Our target is a DUF86 domain-containing protein from Candidatus Roizmanbacteria, possibly just one domain of it. The site lies mostly along two helical stretches, where hydrophobic side chains sit among charged ones.

Here is the target: MLNADLIKTKIDYIIQDLARLSSYKDISFQEYSDDQMIQATIERFLERIVNRALDINQHIILMEIQPEITNPIEYFETFIALSNLKIYDKAFADEIAKSAGFRNMLAHNYDDMDPKIIFDSIQSALEHYPKYCSYILKFLEKENN

And here is the starting binder, a minibinder of 72 residues with two helices: MKFSDFSDLSPEDIEIMIKYLEKVLEKVREEKEELKKSKDSKSEEVIDELEDLDEMERGLEDLIRRLKAALQ

The predicted pose of the binder on its target:
Amino acid sequence: MLNADLIKTKIDYIIQDLARLSSYKDISFQEYSDDQMIQATIERFLERIVNRALDINQHIILMEIQPEITNPIEYFETFIALSNLKIYDKAFADEIAKSAGFRNMLAHNYDDMDPKIIFDSIQSALEHYPKYCSYILKFLEKENN
Amino acid sequence: MKFSDFSDLSPEDIEIMIKYLEKVLEKVREEKEELKKSKDSKSEEVIDELEDLDEMERGLEDLIRRLKAALQ
Repeated sequence: MLNADLIKTKIDYIIQDLARLSSYKDISFQEYSDDQMIQATIERFLERIVNRALDINQHIILMEIQPEITNPIEYFETFIALSNLKIYDKAFADEIAKSAGFRNMLAHNYDDMDPKIIFDSIQSALEHYPKYCSYILKFLEKENN
Repeated sequence: MKFSDFSDLSPEDIEIMIKYLEKVLEKVREEKEELKKSKDSKSEEVIDELEDLDEMERGLEDLIRRLKAALQ
């Protein structure tokens, strides 16, 4: 059975980081590039948003499919799996899965990463993750009926 | 100024999100008021926490405003 309270707690954290990230919605690329503290702050918010969404995805997949737990789905394929459960459509799933791809790149080598990719992720996150949260909350309402 | 496009959300989806965001905003405002009443309210740690809460409050207000505009 889905743990709705656990999912809502993670949604609260996503919303808090979206709210913090929105302070940077109008930052110029030069301001971003010139300030390593701003870079680190934005990256932290973006990474936490994605990680918490991945946690939600994995929880839903585990409880709704009840799979053998020995074989994990690749992290970003979990966004696609939610469209197969009809939580949101495939077009949205493709968009949010692509926008989350930077998280793997951060884990491998931040210093080689084009800072423009992270900068562009600010607007992408502010567009996609409010919608994601709304779809998850609607799904939880249907499951509690 | 850049706009988030919520046109692919139904009115029901938007209303669910607004309701949830307003609850989070209320909790943020309550925490701000409690910190302001604290006898330690001038400490660097409390000042930093109040700045973080101010940031969250403004972001939540903006997101709620955009979602309400999408209902129009």

All the structures and outcomes you will meet are computed, with no experiment behind them. Each candidate is made from the current lead and compared with it, and mutations are always in the binder.

We begin with arginine in place of Glu12 and lysine in place of Met56. Glu12 forms a salt bridge with the target's Lys138, and Met56 rests against its Gln16, Ala19 and Arg20. With both mutations, predicted binding comes out weaker. No reliable bound structure emerges, but each new positive charge would face a positive target residue, so repulsion is plausible.

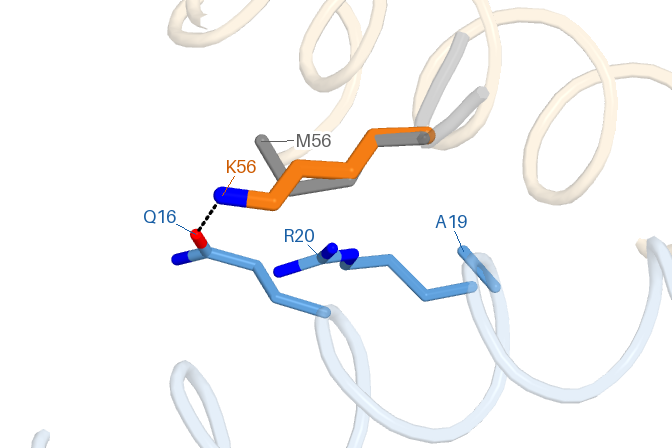
Lysine in place of Met56 near the target's Gln16, Ala19 and Arg20, with the old side chain gray, the new one orange and target residues blue. Only one of the repeated predictions is pictured each time, with dashes for its possible hydrogen bonds; only those that persist from model to model count as bonds in the text.

Next come serine in place of Asp5, glutamate in place of Asp8 and leucine in place of Met56. Both aspartates engage the target's Lys131, through a backbone hydrogen bond and a salt bridge respectively. The computed verdict is reduced binding. The binder's placement is uncertain, and we cannot single out a cause.

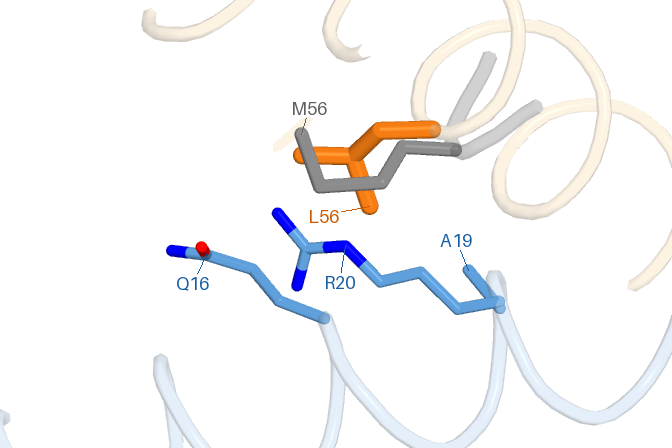
Leucine in place of Met56, with the target's Gln16, Ala19 and Arg20.

Now take arginine in place of Asp62, which only brushes the target's Lys25. Predicted affinity falls. There is no dependable model, though a positive charge beside that lysine may be unwelcome.

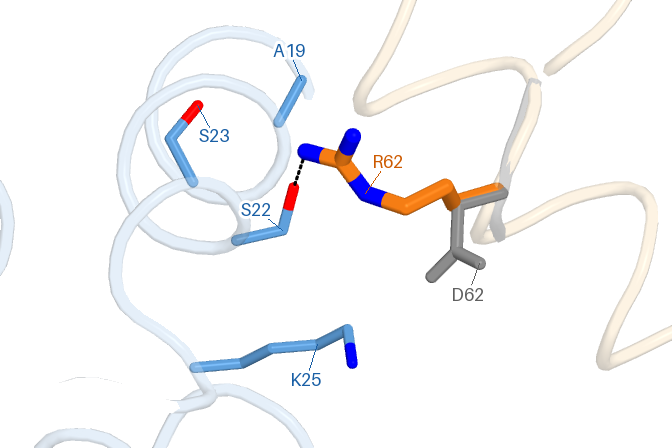
Arginine in place of Asp62, with the target's Ala19, Ser22, Ser23 and Lys25.

We put tyrosine in place of Leu21, which lies against the target's Ile15. What follows is a predicted impairment. The complex is too uncertain to read, but a large ring with a hydroxyl may fit this hydrophobic spot poorly.

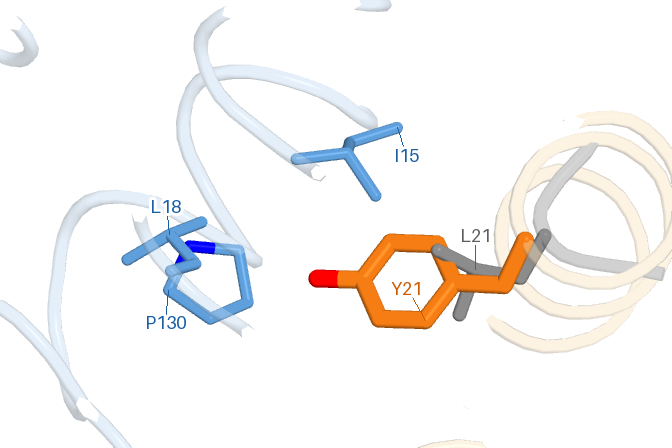
Tyrosine in place of Leu21, with the target's Ile15, Leu18 and Pro130.

The next candidate has arginine in place of both Leu21 and Glu55. The leucine meets the target's Ile15, while the glutamate leans on its Arg20 and hydrogen-bonds to its Ser23. Modelled binding comes out far weaker, with no convincing arrangement of the chains. Burying a charge against Ile15 could be costly, as could placing one beside Arg20.

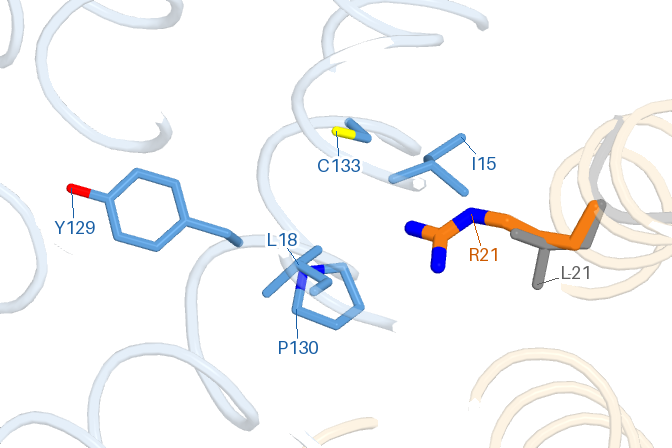
Arginine in place of Leu21, laid onto the earlier design's pose, with the target's Ile15, Leu18, Tyr129, Pro130 and Cys133.

Consider asparagine in place of Asp5 and alanine in place of Asp62, residues near the target's Lys131 and Lys25 respectively. The predicted verdict is reduced binding. We lack a trustworthy structure, but removing negative charge near lysines may weaken the attraction.

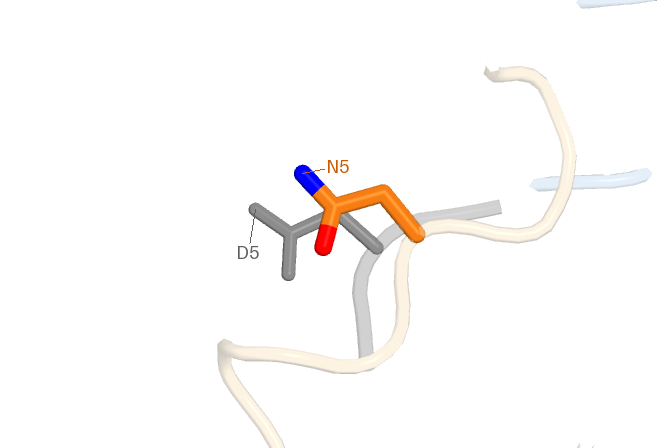
Asparagine in place of Asp5, with no target residue close enough to draw.

Now we try isoleucine in place of Met56, against the target's Gln16, Ala19 and Arg20. Computed affinity rises sharply, and this becomes the current lead. Isoleucine touches the same residues, so the contacts alone do not explain the gain. Its stiffer side chain, branched close to the backbone, may fit the surface more snugly.

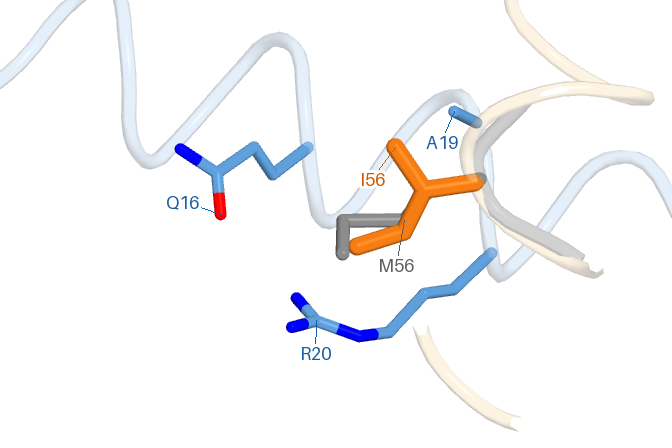
Isoleucine in place of Met56, with the target's Gln16, Ala19 and Arg20.

At that same patch, we put histidine in place of Ile56. A large impairment is predicted, and the binder finds no clear position. A flat, polar ring probably substitutes badly for a compact hydrocarbon here.

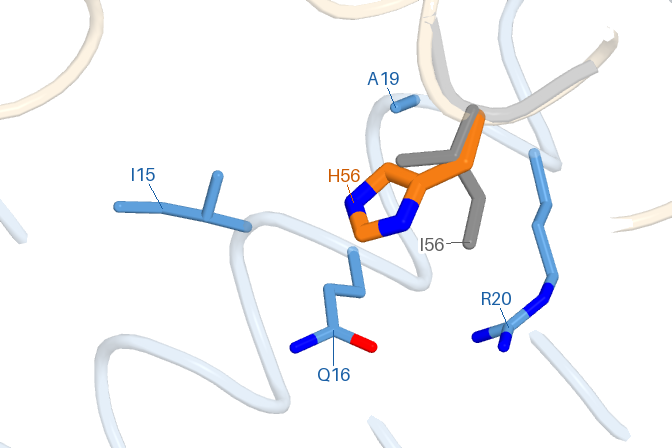
Histidine in place of Ile56, laid onto the earlier design's pose, with the target's Ile15, Gln16, Ala19 and Arg20.

Turn to serine in place of Glu12 and valine in place of Ile16. The glutamate pairs with the target's Lys138, and the isoleucine contacts its Leu137 and Lys138. Predicted binding comes out about equal, so the lead stands. Serine hydrogen-bonds to Lys138, perhaps standing in for the salt bridge, while valine rests on the target's Glu141.

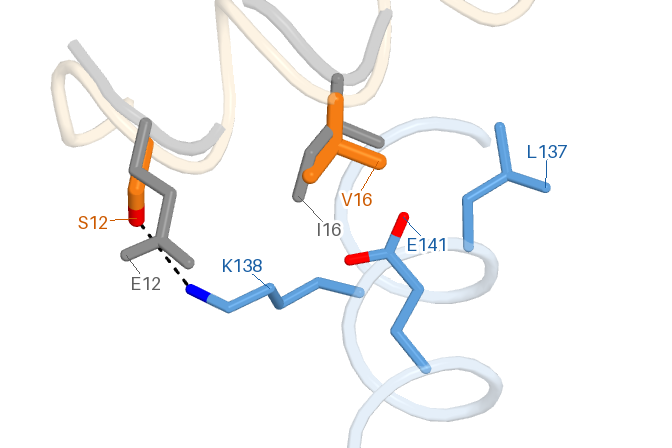
Valine in place of Ile16 and serine in place of Glu12, with the target's Leu137, Lys138 and Glu141.

What about leucine in place of Glu12, the partner of the target's Lys138? The modelled verdict is reduced binding. Leucine hardly reaches the lysine, although the binder's Met1 picks up the target's Gln123. Position 12 seems to prefer a side chain that can accept a hydrogen bond.

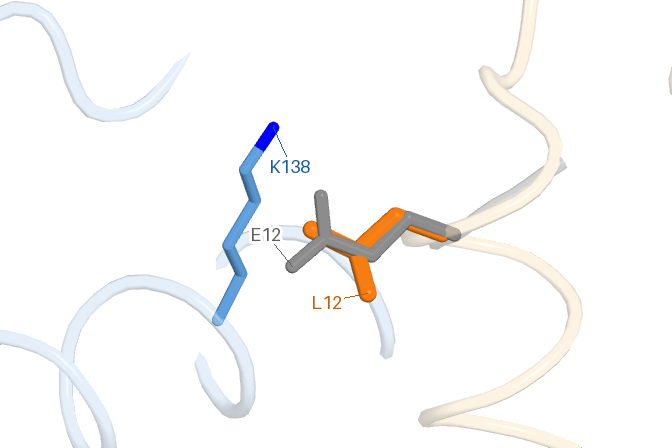
Leucine in place of Glu12, with the target's Lys138.

Next are tyrosine in place of Phe6 and histidine in place of Tyr20. Phe6 sits on the target's Pro130 and Lys131. Tyr20 contacts the target's Ile11, Asp12, Ile15 and Leu137, hydrogen-bonding to that aspartate and to the backbone of Lys8. Predicted affinity rises, and both mutations enter the current lead. Tyr6 adds contact with the target's Glu127 and a hydrogen bond to its Leu126 backbone. His20 keeps only the Asp12 bond and the Leu137 contact, and the binder's Asp13 now meets the target's Tyr135. The new hydrogen bond may help, but either mutation could be responsible.

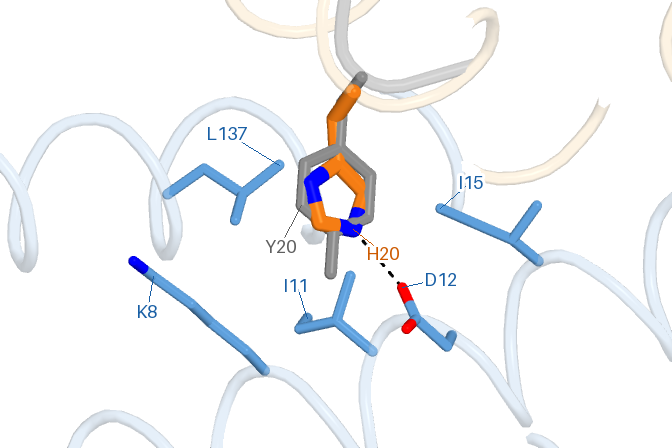
Histidine in place of Tyr20, with the target's Lys8, Ile11, Asp12, Ile15 and Leu137.

This candidate carries asparagine in place of both Ser10 and Glu55, and leucine in place of Ile56. Ser10 grazes the target's Lys138, Glu55 engages its Arg20 and Ser23, and Ile56 covers its Gln16, Ala19 and Arg20. What follows is a large predicted impairment. Asn10 stays peripheral, Asn55 loses the Ser23 hydrogen bond, and Leu56 lets go of Ala19. Shape at position 56 may matter, though it is not isolated here.

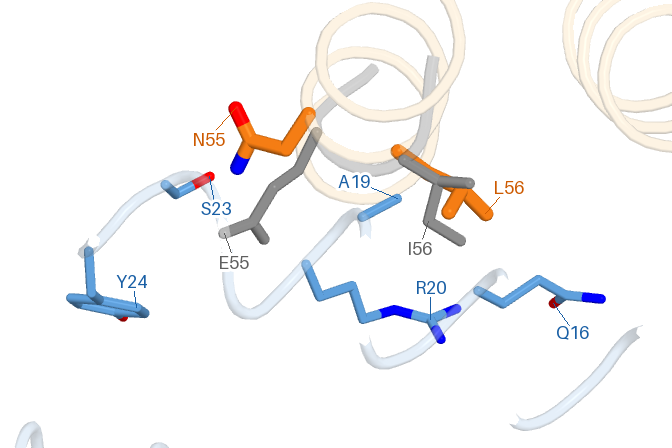
Leucine in place of Ile56 and asparagine in place of Glu55, with the target's Gln16, Ala19, Arg20, Ser23 and Tyr24.

Now we have aspartate in place of Glu12, which pairs with the target's Lys138, and arginine in place of Lys27, which skims the target's Asp12. Computed binding comes out about equal, and the lead is unchanged. The shorter acid loses its salt bridge while Arg27 gains one with the target's Asp12, so the effects may cancel.

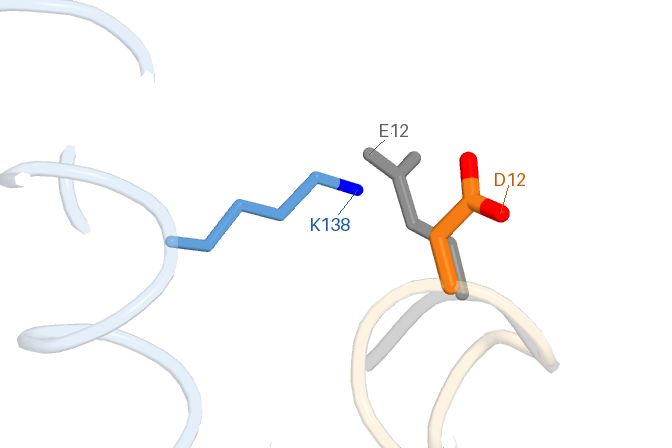
Aspartate in place of Glu12, with the target's Lys138.

We pair aspartate in place of Glu12 with lysine in place of Glu55, residues that engage the target's Lys138 and its Arg20 and Ser23, respectively. The predicted verdict is unchanged binding, and neither is kept. This time the aspartate does bridge to Lys138, while Lys55 merely grazes the target's Ala19. The contacts of Glu55 appear dispensable.

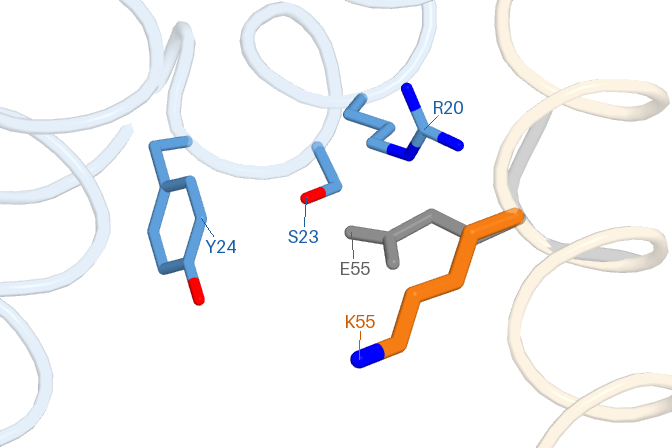
Lysine in place of Glu55, with the target's Arg20, Ser23 and Tyr24.

Take phenylalanine in place of Leu63, which rests on the target's Pro130. Modelled affinity falls. The ring meets the target's Leu18 instead, and the binder's Tyr6 loses its hydrogen bond to Leu126. The extra bulk may disturb the neighboring fit.

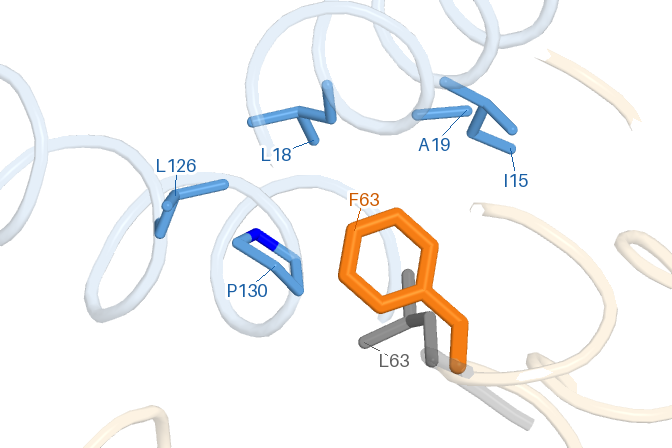
Phenylalanine in place of Leu63, with the target's Ile15, Leu18, Ala19, Leu126 and Pro130.

Then we put phenylalanine in place of Ile56, at the target's Ala19 patch, and lysine in place of Leu63, at its Pro130. Severe impairment is predicted, without a credible bound structure. Crowding at the first position or buried charge at the second could account for it.

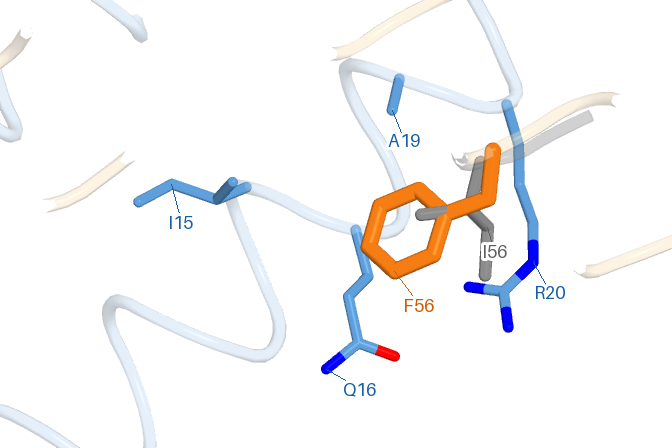
Phenylalanine in place of Ile56, laid onto the earlier design's pose, with the target's Ile15, Gln16, Ala19 and Arg20.

Here are asparagine in place of Asp8, histidine in place of Leu9 and isoleucine in place of Leu21. Asp8 pairs with the target's Lys131, Leu9 contacts its Lys131 and Tyr135, and Leu21 meets its Ile15. Predicted binding comes out far weaker. His9 and Ile21 keep those partners, but the Lys131 salt bridge disappears. The binder's Asp13 and Leu63 also lose the target's Tyr135 and Pro130, though its Lys27 gains a bridge to the target's Asp12. The lost charge pair is one suspect among several.

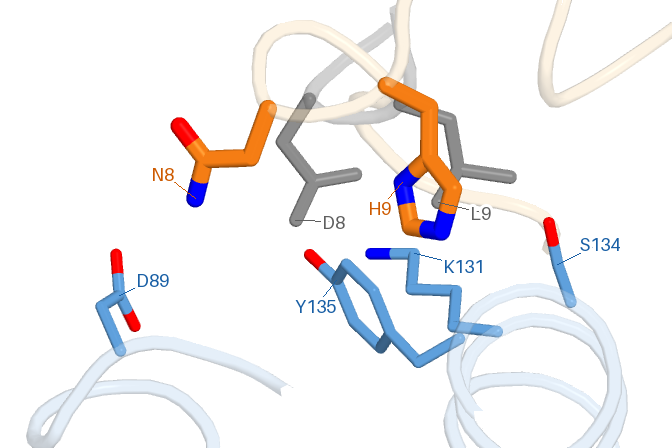
Histidine in place of Leu9 and asparagine in place of Asp8, with the target's Asp89, Lys131, Ser134 and Tyr135.

Consider phenylalanine in place of Tyr6 and asparagine in place of Glu55, which hydrogen-bond to the target's Leu126 backbone and Ser23, respectively. The computed verdict is unchanged binding, so the lead stays. Both bonds vanish, while Phe6 still covers the target's Pro130 and Lys131. Neither bond looks essential, which hints that His20 contributed to the earlier gain and Leu56 to the earlier loss.

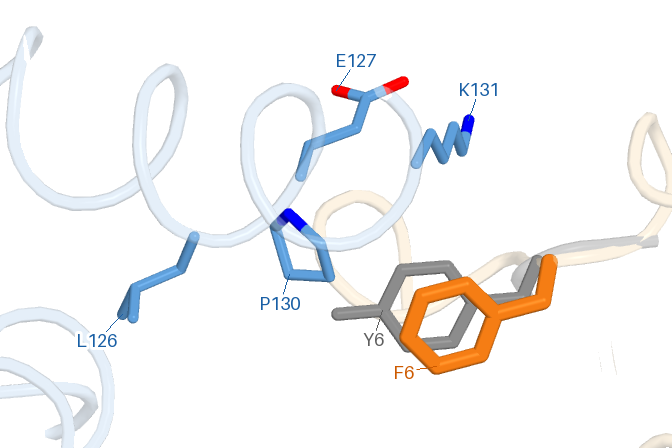
Phenylalanine in place of Tyr6, with the target's Leu126, Glu127, Pro130 and Lys131.

Now come methionine in place of Ser4, leucine in place of Val24 and alanine in place of Glu26. Only Val24 has any steady reach to the target, lightly touching its Asp12, Ile15 and Gln16. Predicted affinity rises, giving a new lead. Leu24 settles against the target's Asp12 and Ile15, Met4 brushes its Glu127, and Ala26 makes no lasting contact. Leucine's longer reach probably helps, though the credit cannot be divided.

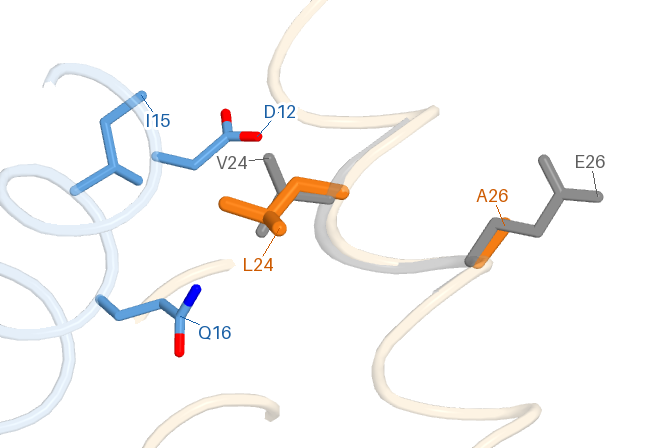
Leucine in place of Val24 and alanine in place of Glu26, with the target's Asp12, Ile15 and Gln16.

That is the best design overall, with a confidently modelled interface and far stronger predicted binding than the start. It carries forward Met4, Tyr6, His20, Leu24, Ala26 and Ile56.

Its sequence is: MKFMDYSDLSPEDIEIMIKHLEKLLAKVREEKEELKKSKDSKSEEVIDELEDLDEIERGLEDLIRRLKAALQ

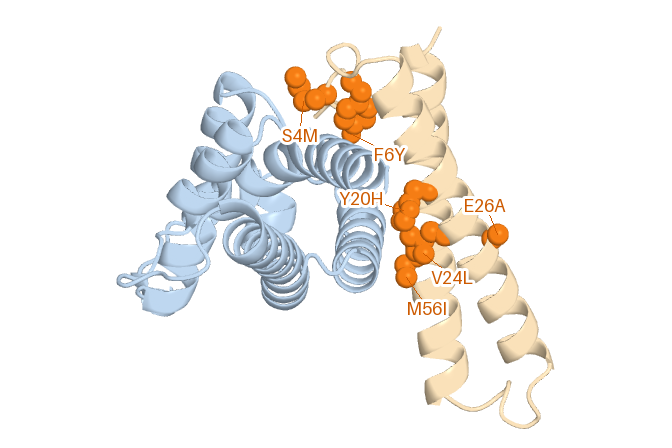
The whole final complex, with the target pale blue, the binder pale orange and side chains that differ from the start as orange spheres.

So what does this target want? Above all, the predictions favor isoleucine at binder position 56, facing the target's Gln16 and Arg20. They favor leucines at 21 and 24 against the target's Ile15, and at 63 against its Pro130, with Met17 and Leu60, never varied, completing the hydrophobic face. Around that face, they favor tyrosine or phenylalanine at 6, histidine at 20 beside the target's Asp12, and keeping Asp8 and Leu9 at its Lys131. Position 12 suits an acid or a small polar residue near the target's Lys138, while 55 is fairly tolerant. The predictions argue against rings or positive charges at 21, 56 and 63, against leucine at 12 and probably 56, and against giving up the acid at 62.